A minibinder against the bifunctional protein PyrR

We started from a helical minibinder of 91 residues, lying against a largely helical face of PyrR from a Myxococcales bacterium. The structures and binding effects here were all computed, so experiments might tell a different story.

The target sequence, possibly one domain of the protein, was: MQLVNERILIDATALGRVVRRMAVETIEKSEGLDNLVLVGIHTGGVHLCERIANAIEEVEGERPNSGRIDITLYRDDAFLGLPRPVIGETRIPNDSIAGKTVVLVDDVLFTGRTVRAALNALLDFGRPSKILLAVLVDRGRRELPVQADIVGYNVTTGPMHVVEAELKESGGTDQVVLYKRRTDAQEGGA

The starting binder was: MSSEENAGLTPAERERRQRRNDETRRRFIDFDEFWDFMESGGAGLSDEEIVERVVEEAVRRMREKGLEVTEDDIRFIKRFARLMIRAFRKR

Folding the sequences together gives this model.
Amino acid sequence: MQLVNERILIDATALGRVVRRMAVETIEKSEGLDNLVLVGIHTGGVHLCERIANAIEEVEGERPNSGRIDITLYRDDAFLGLPRPVIGETRIPNDSIAGKTVVLVDDVLFTGRTVRAALNALLDFGRPSKILLAVLVDRGRRELPVQADIVGYNVTTGPMHVVEAELKESGGTDQVVLYKRRTDAQEGGA
Amino acid sequence: MSSEENAGLTPAERERRQRRNDETRRRFIDFDEFWDFMESGGAGLSDEEIVERVVEEAVRRMREKGLEVTEDDIRFIKRFARLMIRAFRKR
């Protein structure tokens, strides 16, 4: 299976602006920073979450509380028969989200299954006042009734598409790219 | 419960209505247009002048869709504009 770059959805220049808009929307929807906790979903959401936190700090003059959450053990697709996966670190400020406005951050919203797992994982830390979802890209094709409150970029994708947020923190070039899968039957000589 | 419905909204009902109204108001503020305006020389204006332009455009769009513009609408748009200005100037 090979991926062919079909289109750049967000280039490096636009990404900076998108992150700042998401930061402004976060501040507004949380009504300030007093009860706000940002939580990045490991791994792609963690880097985006840090960028949003930085932007909020620049706008407001103080850094919001932030954490991260690993969802490996909450996924509905079993890892039976596989080697033990590398589990990312879960870190929640004061080990509690009780009474907080939580903004859950991920890079790409697809089926909604990652978000469902993250919601389950969050509730181990208390009962928040509310949970909002912020994603850099909503690519559609939901399999669960999940919707983001803050969206960096909306795109409608097909079954052969893959969306990758290629941030510098993960070795990328600060682009969001729409790829299309090629089948082996369509490859010359293969 | 009938007297609450006839006399007005509970605190929780007011909060739900406020959230719904705020979501609607956000749709009339275009962050990318704001950012382009600032980059094209708009940042040279005072913050108050910039806020007035954002309000004027959002109000125009609301009226174009047949919506009445309330004091709450203007208060929200001004608050959001000030956030956008800070986001631009502190980049």

The binder's second helix faced a row of target arginines. Its Phe31 and Trp35 lay against them, while its Asp32, Asp36 and Glu39 formed salt bridges with the target's Arg17. From the fourth helix, Phe76, Phe80 and Leu83 covered the patch formed by the target's Val24, Ile27 and Glu28, and Arg86 reached across to the target's Val59 and Glu60. Each trial made one change to the best design so far, which I will call the template.

We began with leucine in place of the binder's Phe31, whose ring rested on the target's Arg17 and Arg21. Once leucine was in the sequence, predicted affinity was far lower, and no reliable bound arrangement emerged. An aromatic face can lie flat against arginine, and the smaller, branched leucine probably could not reproduce that fit.

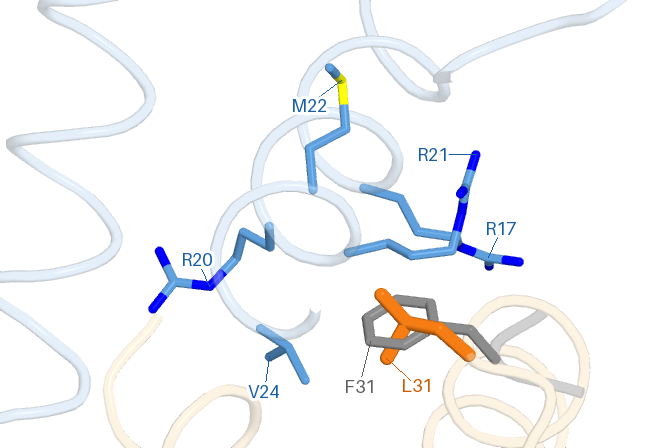
Leucine (orange) in place of Phe31 (gray), overlaid on the template's pose, with target residues including Arg17 and Arg21 in blue. These views use one predicted model apiece and draw its polar contacts as dashes; the discussion ignores those that don't recur across predictions.

Next came methionine in place of the binder's Leu83, which sat against the target's Val24, Ile27 and Glu28. Versus the template, this variant was predicted to be much the weaker binder, and its placement was uncertain. Both side chains are hydrophobic, so the patch may have depended on leucine's particular shape.

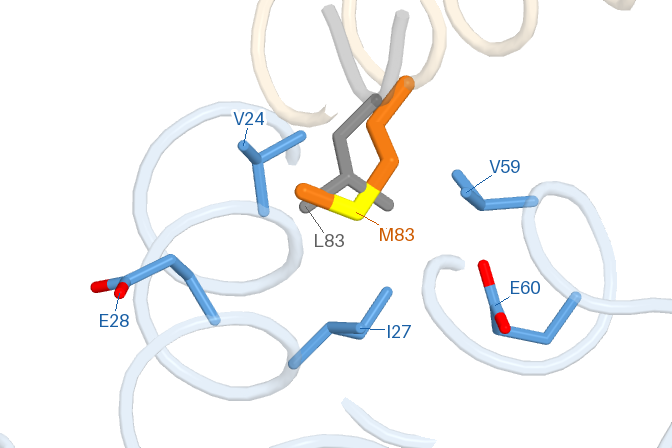
Methionine in place of Leu83, overlaid on the template's pose near the target's Val24, Ile27 and Glu28.

The third trial put tyrosine in place of the binder's Phe31, the ring on the target's Arg17 and Arg21. The affinity prediction went sharply down. Tyrosine still touched Arg21 but no longer Arg17, and the binder's Glu39 lost its salt bridge to Arg17 as well. The added hydroxyl seems to have been enough to unsettle the arrangement around that arginine.

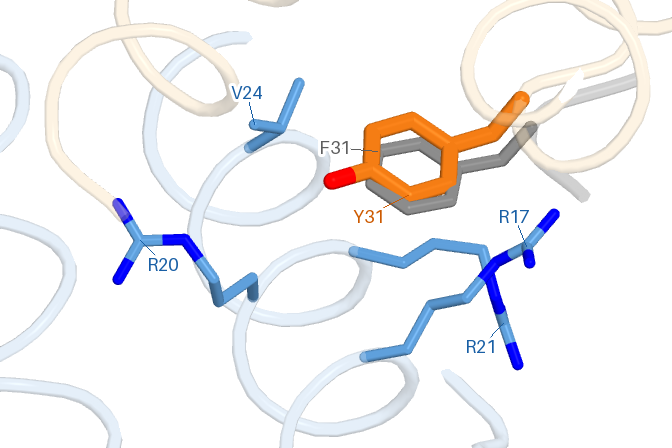
Tyrosine in place of Phe31, with the target's Arg17, Arg20, Arg21 and Val24.

In the fourth helix we tried lysine in place of the binder's Met84, which only grazed the target's Val24. Carrying lysine, the modelled complex appeared far less stable than the template's, and had no dependable pose. So light a contact hardly explains this. The methionine may have supported the binder's own core, or a charge may have been unwelcome beside the valine.

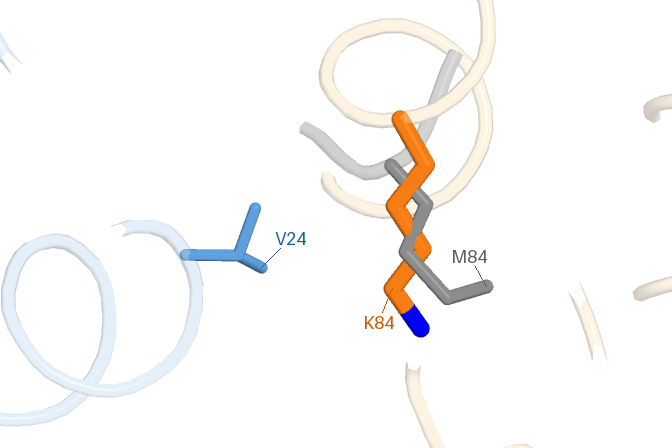
Lysine in place of Met84, overlaid on the template's pose beside the target's Val24.

In the first helix we tried arginine in place of the binder's Gln18, which had no lasting contact with the target. With this change, the complex was expected to form more readily. The arginine made a salt bridge to Glu31, in a target loop, which plausibly accounted for the gain. It came even though the binder's Glu15 now lay near that same glutamate and its Arg86 stopped leaning on the target's Val59. This variant became the template.

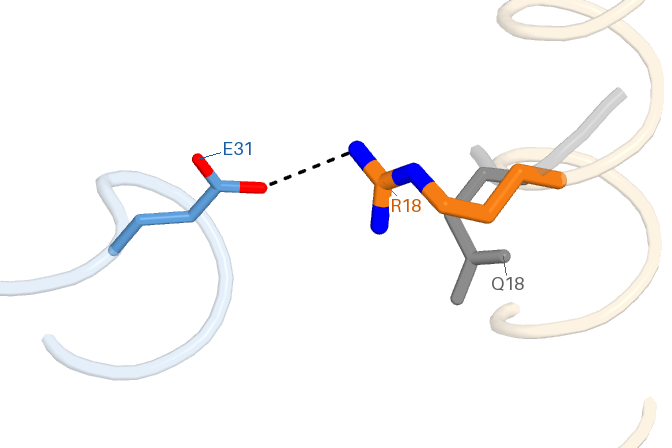
Arginine in place of Gln18, with the target's Glu31.

Then came phenylalanine in place of the binder's Arg86, which hydrogen-bonded to the backbone of the target's Val59 and paired with its Glu60. Once phenylalanine was in, computed affinity was much lower, with no convincing docked structure. The ring offers neither a positive charge nor a conventional hydrogen-bond donor, so both links were presumably lost.

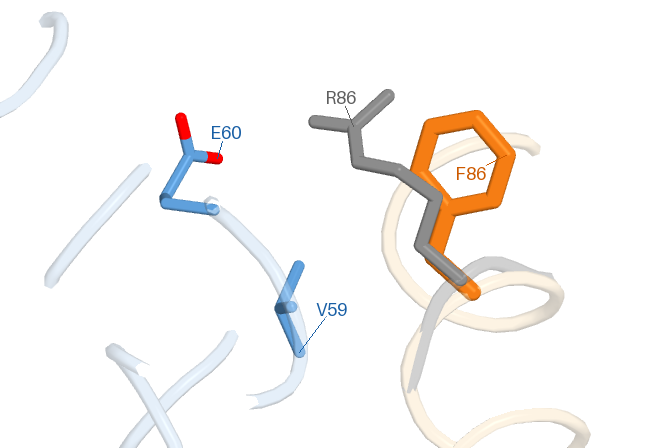
Phenylalanine in place of Arg86, with the target's Val59 and Glu60.

The seventh trial put valine in place of the binder's Phe31, which in this template touched the target's Arg17, Arg20 and Arg21. Versus the template, the valine variant was predicted to be by far the weaker binder, and it found no settled position. Valine was probably too short to span the arginines, and its branching near the backbone also suits helices poorly.

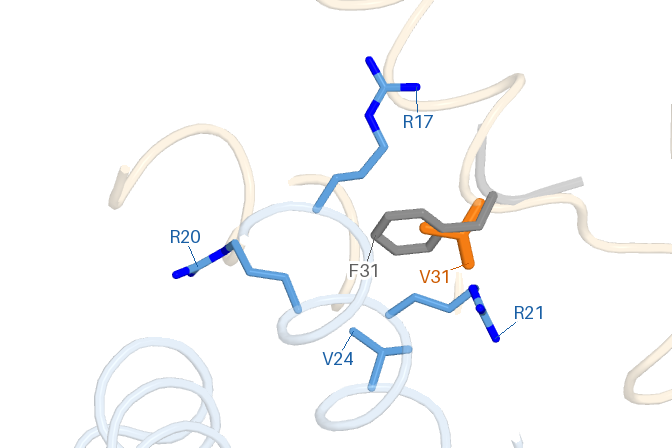
Valine in place of Phe31, overlaid on the template's pose by the target's Arg17, Arg20, Arg21 and Val24.

We followed with threonine in place of the binder's Phe31, against those same target arginines. Predicted affinity dropped steeply, and again the pose was unreliable. Threonine is about the size of valine, and its hydroxyl apparently did not make up for the missing ring.

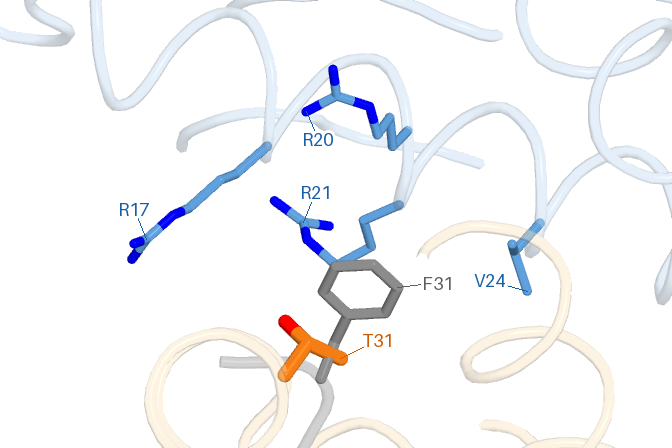
Threonine in place of Phe31, with the target's Arg17, Arg20, Arg21 and Val24.

We also tried threonine in place of the binder's Phe80, which covered the target's Val24 and Glu28. Carrying this change, the complex appeared much less stable in the prediction, and the binder could not be placed with confidence. A small polar residue would likely leave a gap over the valine and the carbon stem of the glutamate.

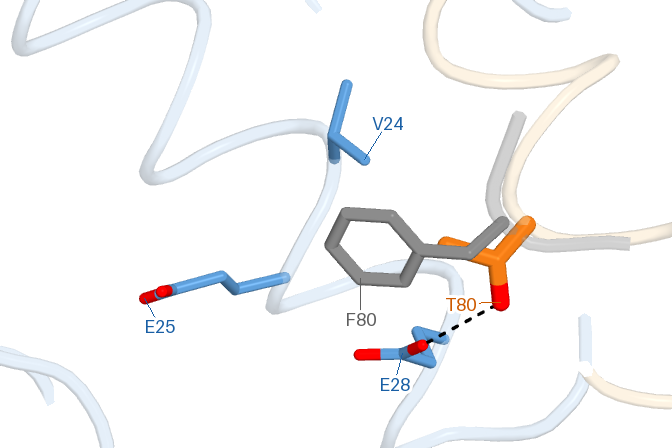
Threonine in place of Phe80, with the target's Val24, Glu25 and Glu28.

The tenth trial put glutamate in place of the binder's Asp32, a salt-bridge partner of the target's Arg17. With glutamate there, the complex was expected to form far less readily, and no trustworthy structure resulted. The charge was the same, which suggests that reach mattered: one extra methylene may have misplaced the carboxylate in a crowded site.

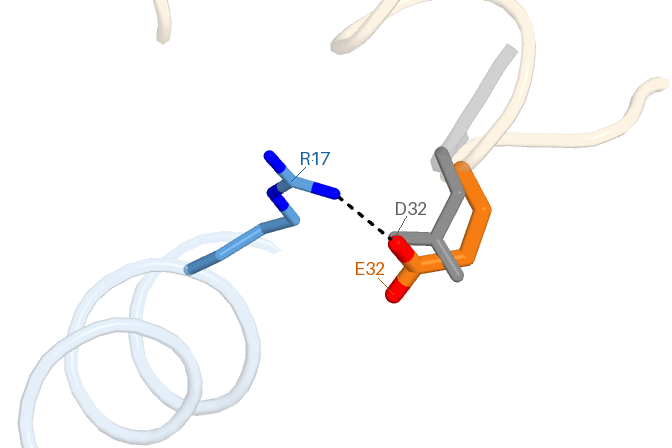
Glutamate in place of Asp32, with the target's Arg17.

At the binder's C terminus we tried glutamine in place of Arg91, which lay against the target's Arg20. Once glutamine was in the sequence, predicted affinity was higher. Glutamine kept the contact with Arg20, so the likely benefit was the removal of a positive charge from beside another. We carried this change forward, along with Arg18.

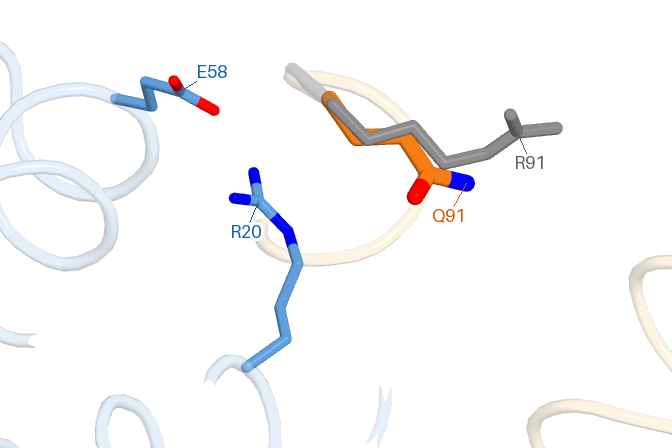
Glutamine in place of Arg91, with the target's Arg20 and Glu58.

Next was asparagine in place of the binder's Arg86, which in this template was salt-bridged to the target's Glu60. Versus the template, this variant was modelled as a far weaker binder. The asparagine merely brushed the target's Val59, and the binder shifted on the target. A short, neutral side chain apparently could not stand in for the ion pair.

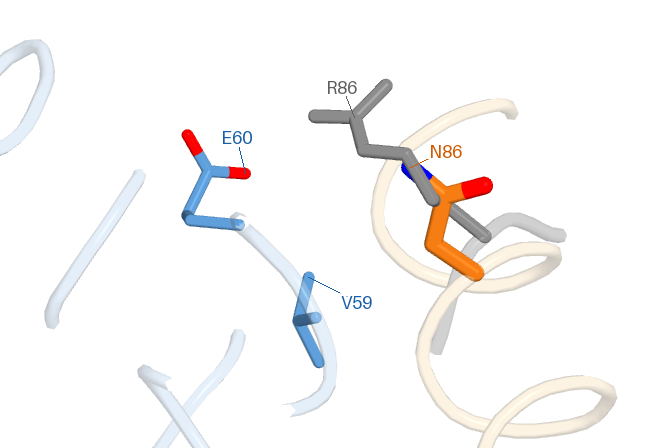
Asparagine in place of Arg86, with the target's Val59 and Glu60.

In the second helix we put alanine in place of the binder's Ser40, which made no consistent contact with the target. The affinity prediction stayed about level. Alanine made no regular contact either, so the position probably had little bearing on the interface. The template kept its serine.

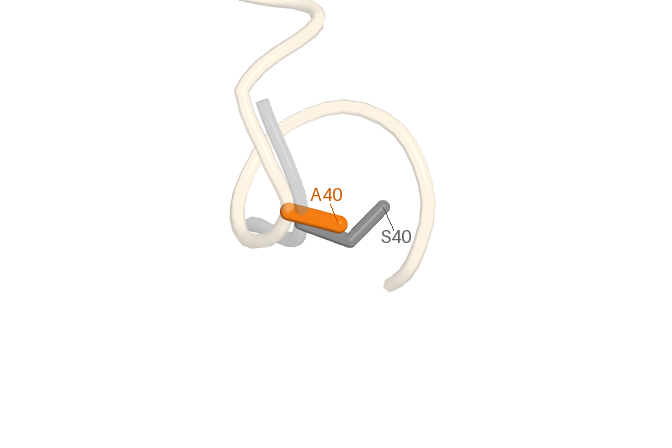
Alanine in place of Ser40, with no target residue near enough to be drawn.

Then we tried glutamine in place of the binder's Arg86, the partner of the target's Glu60. Carrying glutamine, the computed complex appeared far less stable than the template's and lacked a well-defined pose. Glutamine is longer than asparagine and can donate hydrogen bonds, but all three replacements here were neutral, which points to a need for arginine's charge, perhaps together with its length.

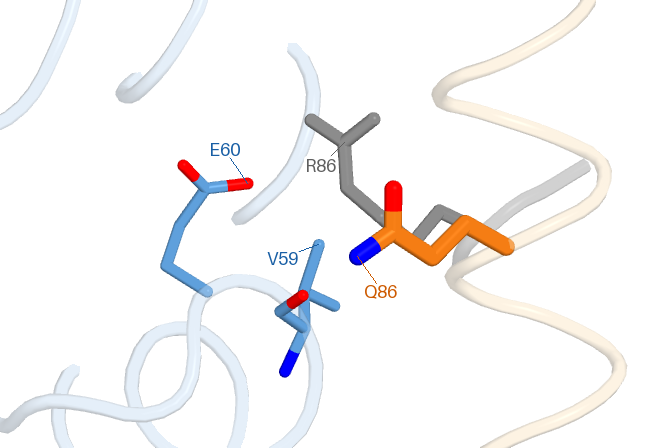
Glutamine in place of Arg86, overlaid on the template's pose near the target's Val59 and Glu60.

The fifteenth trial put tryptophan in place of the binder's Phe31, which by now touched the target's Val24 as well as Arg17, Arg20 and Arg21. With this change, the complex was expected to form less readily, though the setback was milder than with the other replacements here. Tryptophan held on to Arg20, Arg21 and Val24 but, like tyrosine, lost Arg17. Since the other aromatics fell short as well as the smaller residues, the site seems to have suited phenylalanine's exact size and shape.

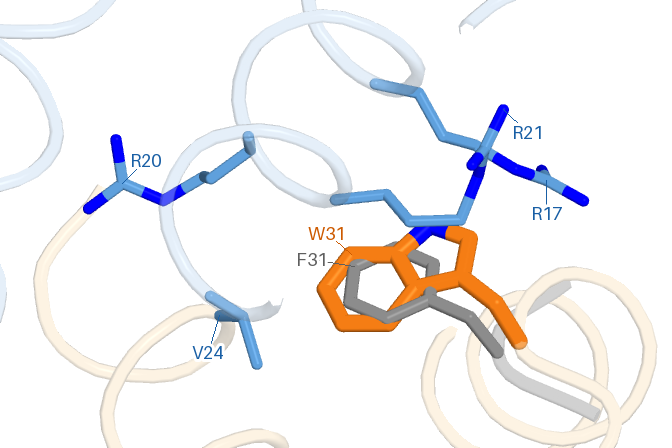
Tryptophan in place of Phe31, with the target's Arg17, Arg20, Arg21 and Val24.

We then tried alanine in place of the binder's Leu83, on the target's Val24, Ile27 and Glu28. Once alanine was in, predicted affinity was far lower, and the docking became uncertain. A methyl group presumably left the patch uncovered. Together with the methionine result, this suggested a need for both bulk and a compact, branched shape.

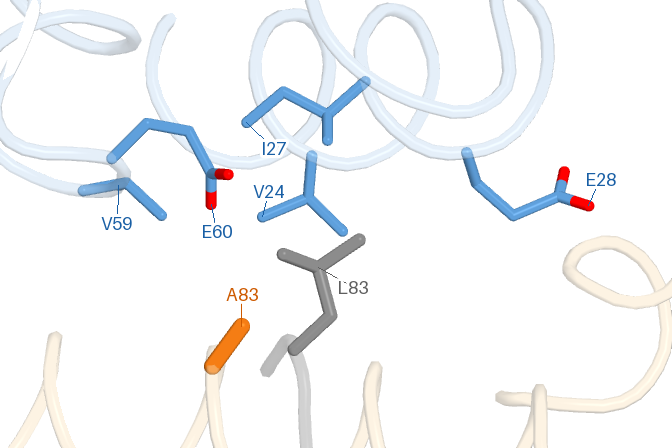
Alanine in place of Leu83, overlaid on the template's pose near the target's Val24, Ile27 and Glu28.

Next came tyrosine in place of the binder's Asp36, which paired with the target's Arg17. Versus the template, this variant was predicted to be the weaker binder. Tyrosine found no stable contact with the target, and the binder's Glu39 also let go of Arg17. The acids around that arginine may therefore have worked as a group.

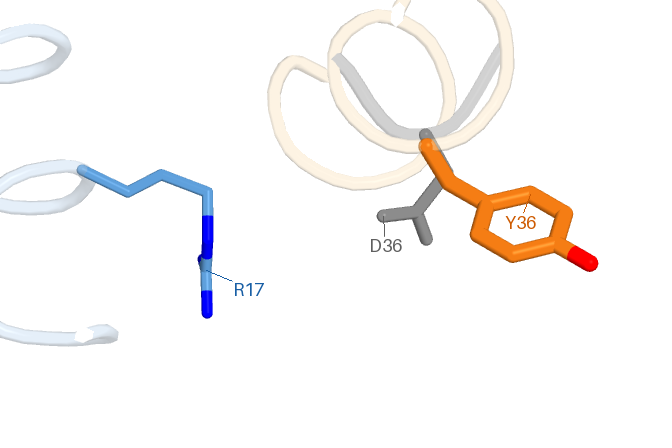
Tyrosine in place of Asp36, with the target's Arg17.

Back in the first helix, we tried glutamine in place of the binder's Arg26. The arginine lay against the target's Glu28 and Lys29, forming a salt bridge with the former while bringing its charge close to the latter. The affinity prediction went up. Glutamine itself had no persistent target contact, but elsewhere the binder's Asn6 hydrogen-bonded to the target's Glu31, its Asp22 paired with the target's Lys29, and its Arg25 settled against the target's Glu25. Relieving the repulsion with Lys29 may have let this helix sit more favorably. This variant became the template.

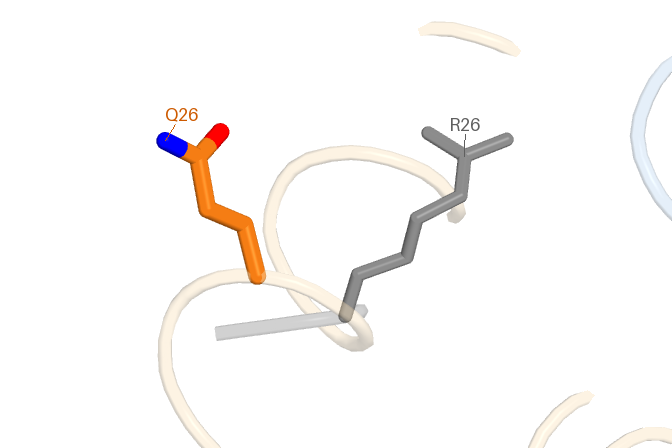
Glutamine in place of Arg26, with the previous binder overlaid on the new pose and no target residue near enough to be drawn.

That template was the best design overall. It had arginine in place of Gln18, glutamine in place of Arg26 and glutamine in place of Arg91, and it was predicted to bind far better than the start, with a confidently modelled interface.

Its sequence was: MSSEENAGLTPAERERRRRRNDETRQRFIDFDEFWDFMESGGAGLSDEEIVERVVEEAVRRMREKGLEVTEDDIRFIKRFARLMIRAFRKQ

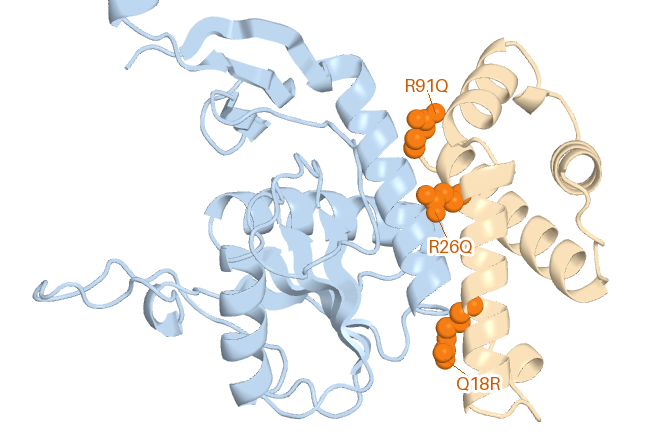
The whole final complex, with the target in pale blue, the binder in pale orange and the side chains that differ from the start as orange spheres.

In that final model, the binder's Arg79 paired with the target's Glu28, and its Arg25 with the target's Glu25. The binder's Arg18 no longer bridged to the target's Glu31 and lay near the target's Lys130, so the contact that first seemed to explain its benefit had not lasted.

So what did this target want from a binder? Against its arginines, the predictions favored phenylalanine at binder position 31 and aspartates at 32 and 36, alongside Trp35 and Glu39, which were never varied. Over the target's Val24, Ile27 and Glu28 they favored the large ring of Phe80 and the branched Leu83, with methionine rather than lysine next door at 84. Facing the target's Glu60, they favored arginine at 86.

The predictions argued against shrinking these side chains, neutralizing the charged ones, or assuming that a similar residue would do. The room for improvement lay at the edges, where they favored arginine at binder position 18 and neutral glutamine at 26 and 91, avoiding a positive charge right beside the target's Lys29 or Arg20.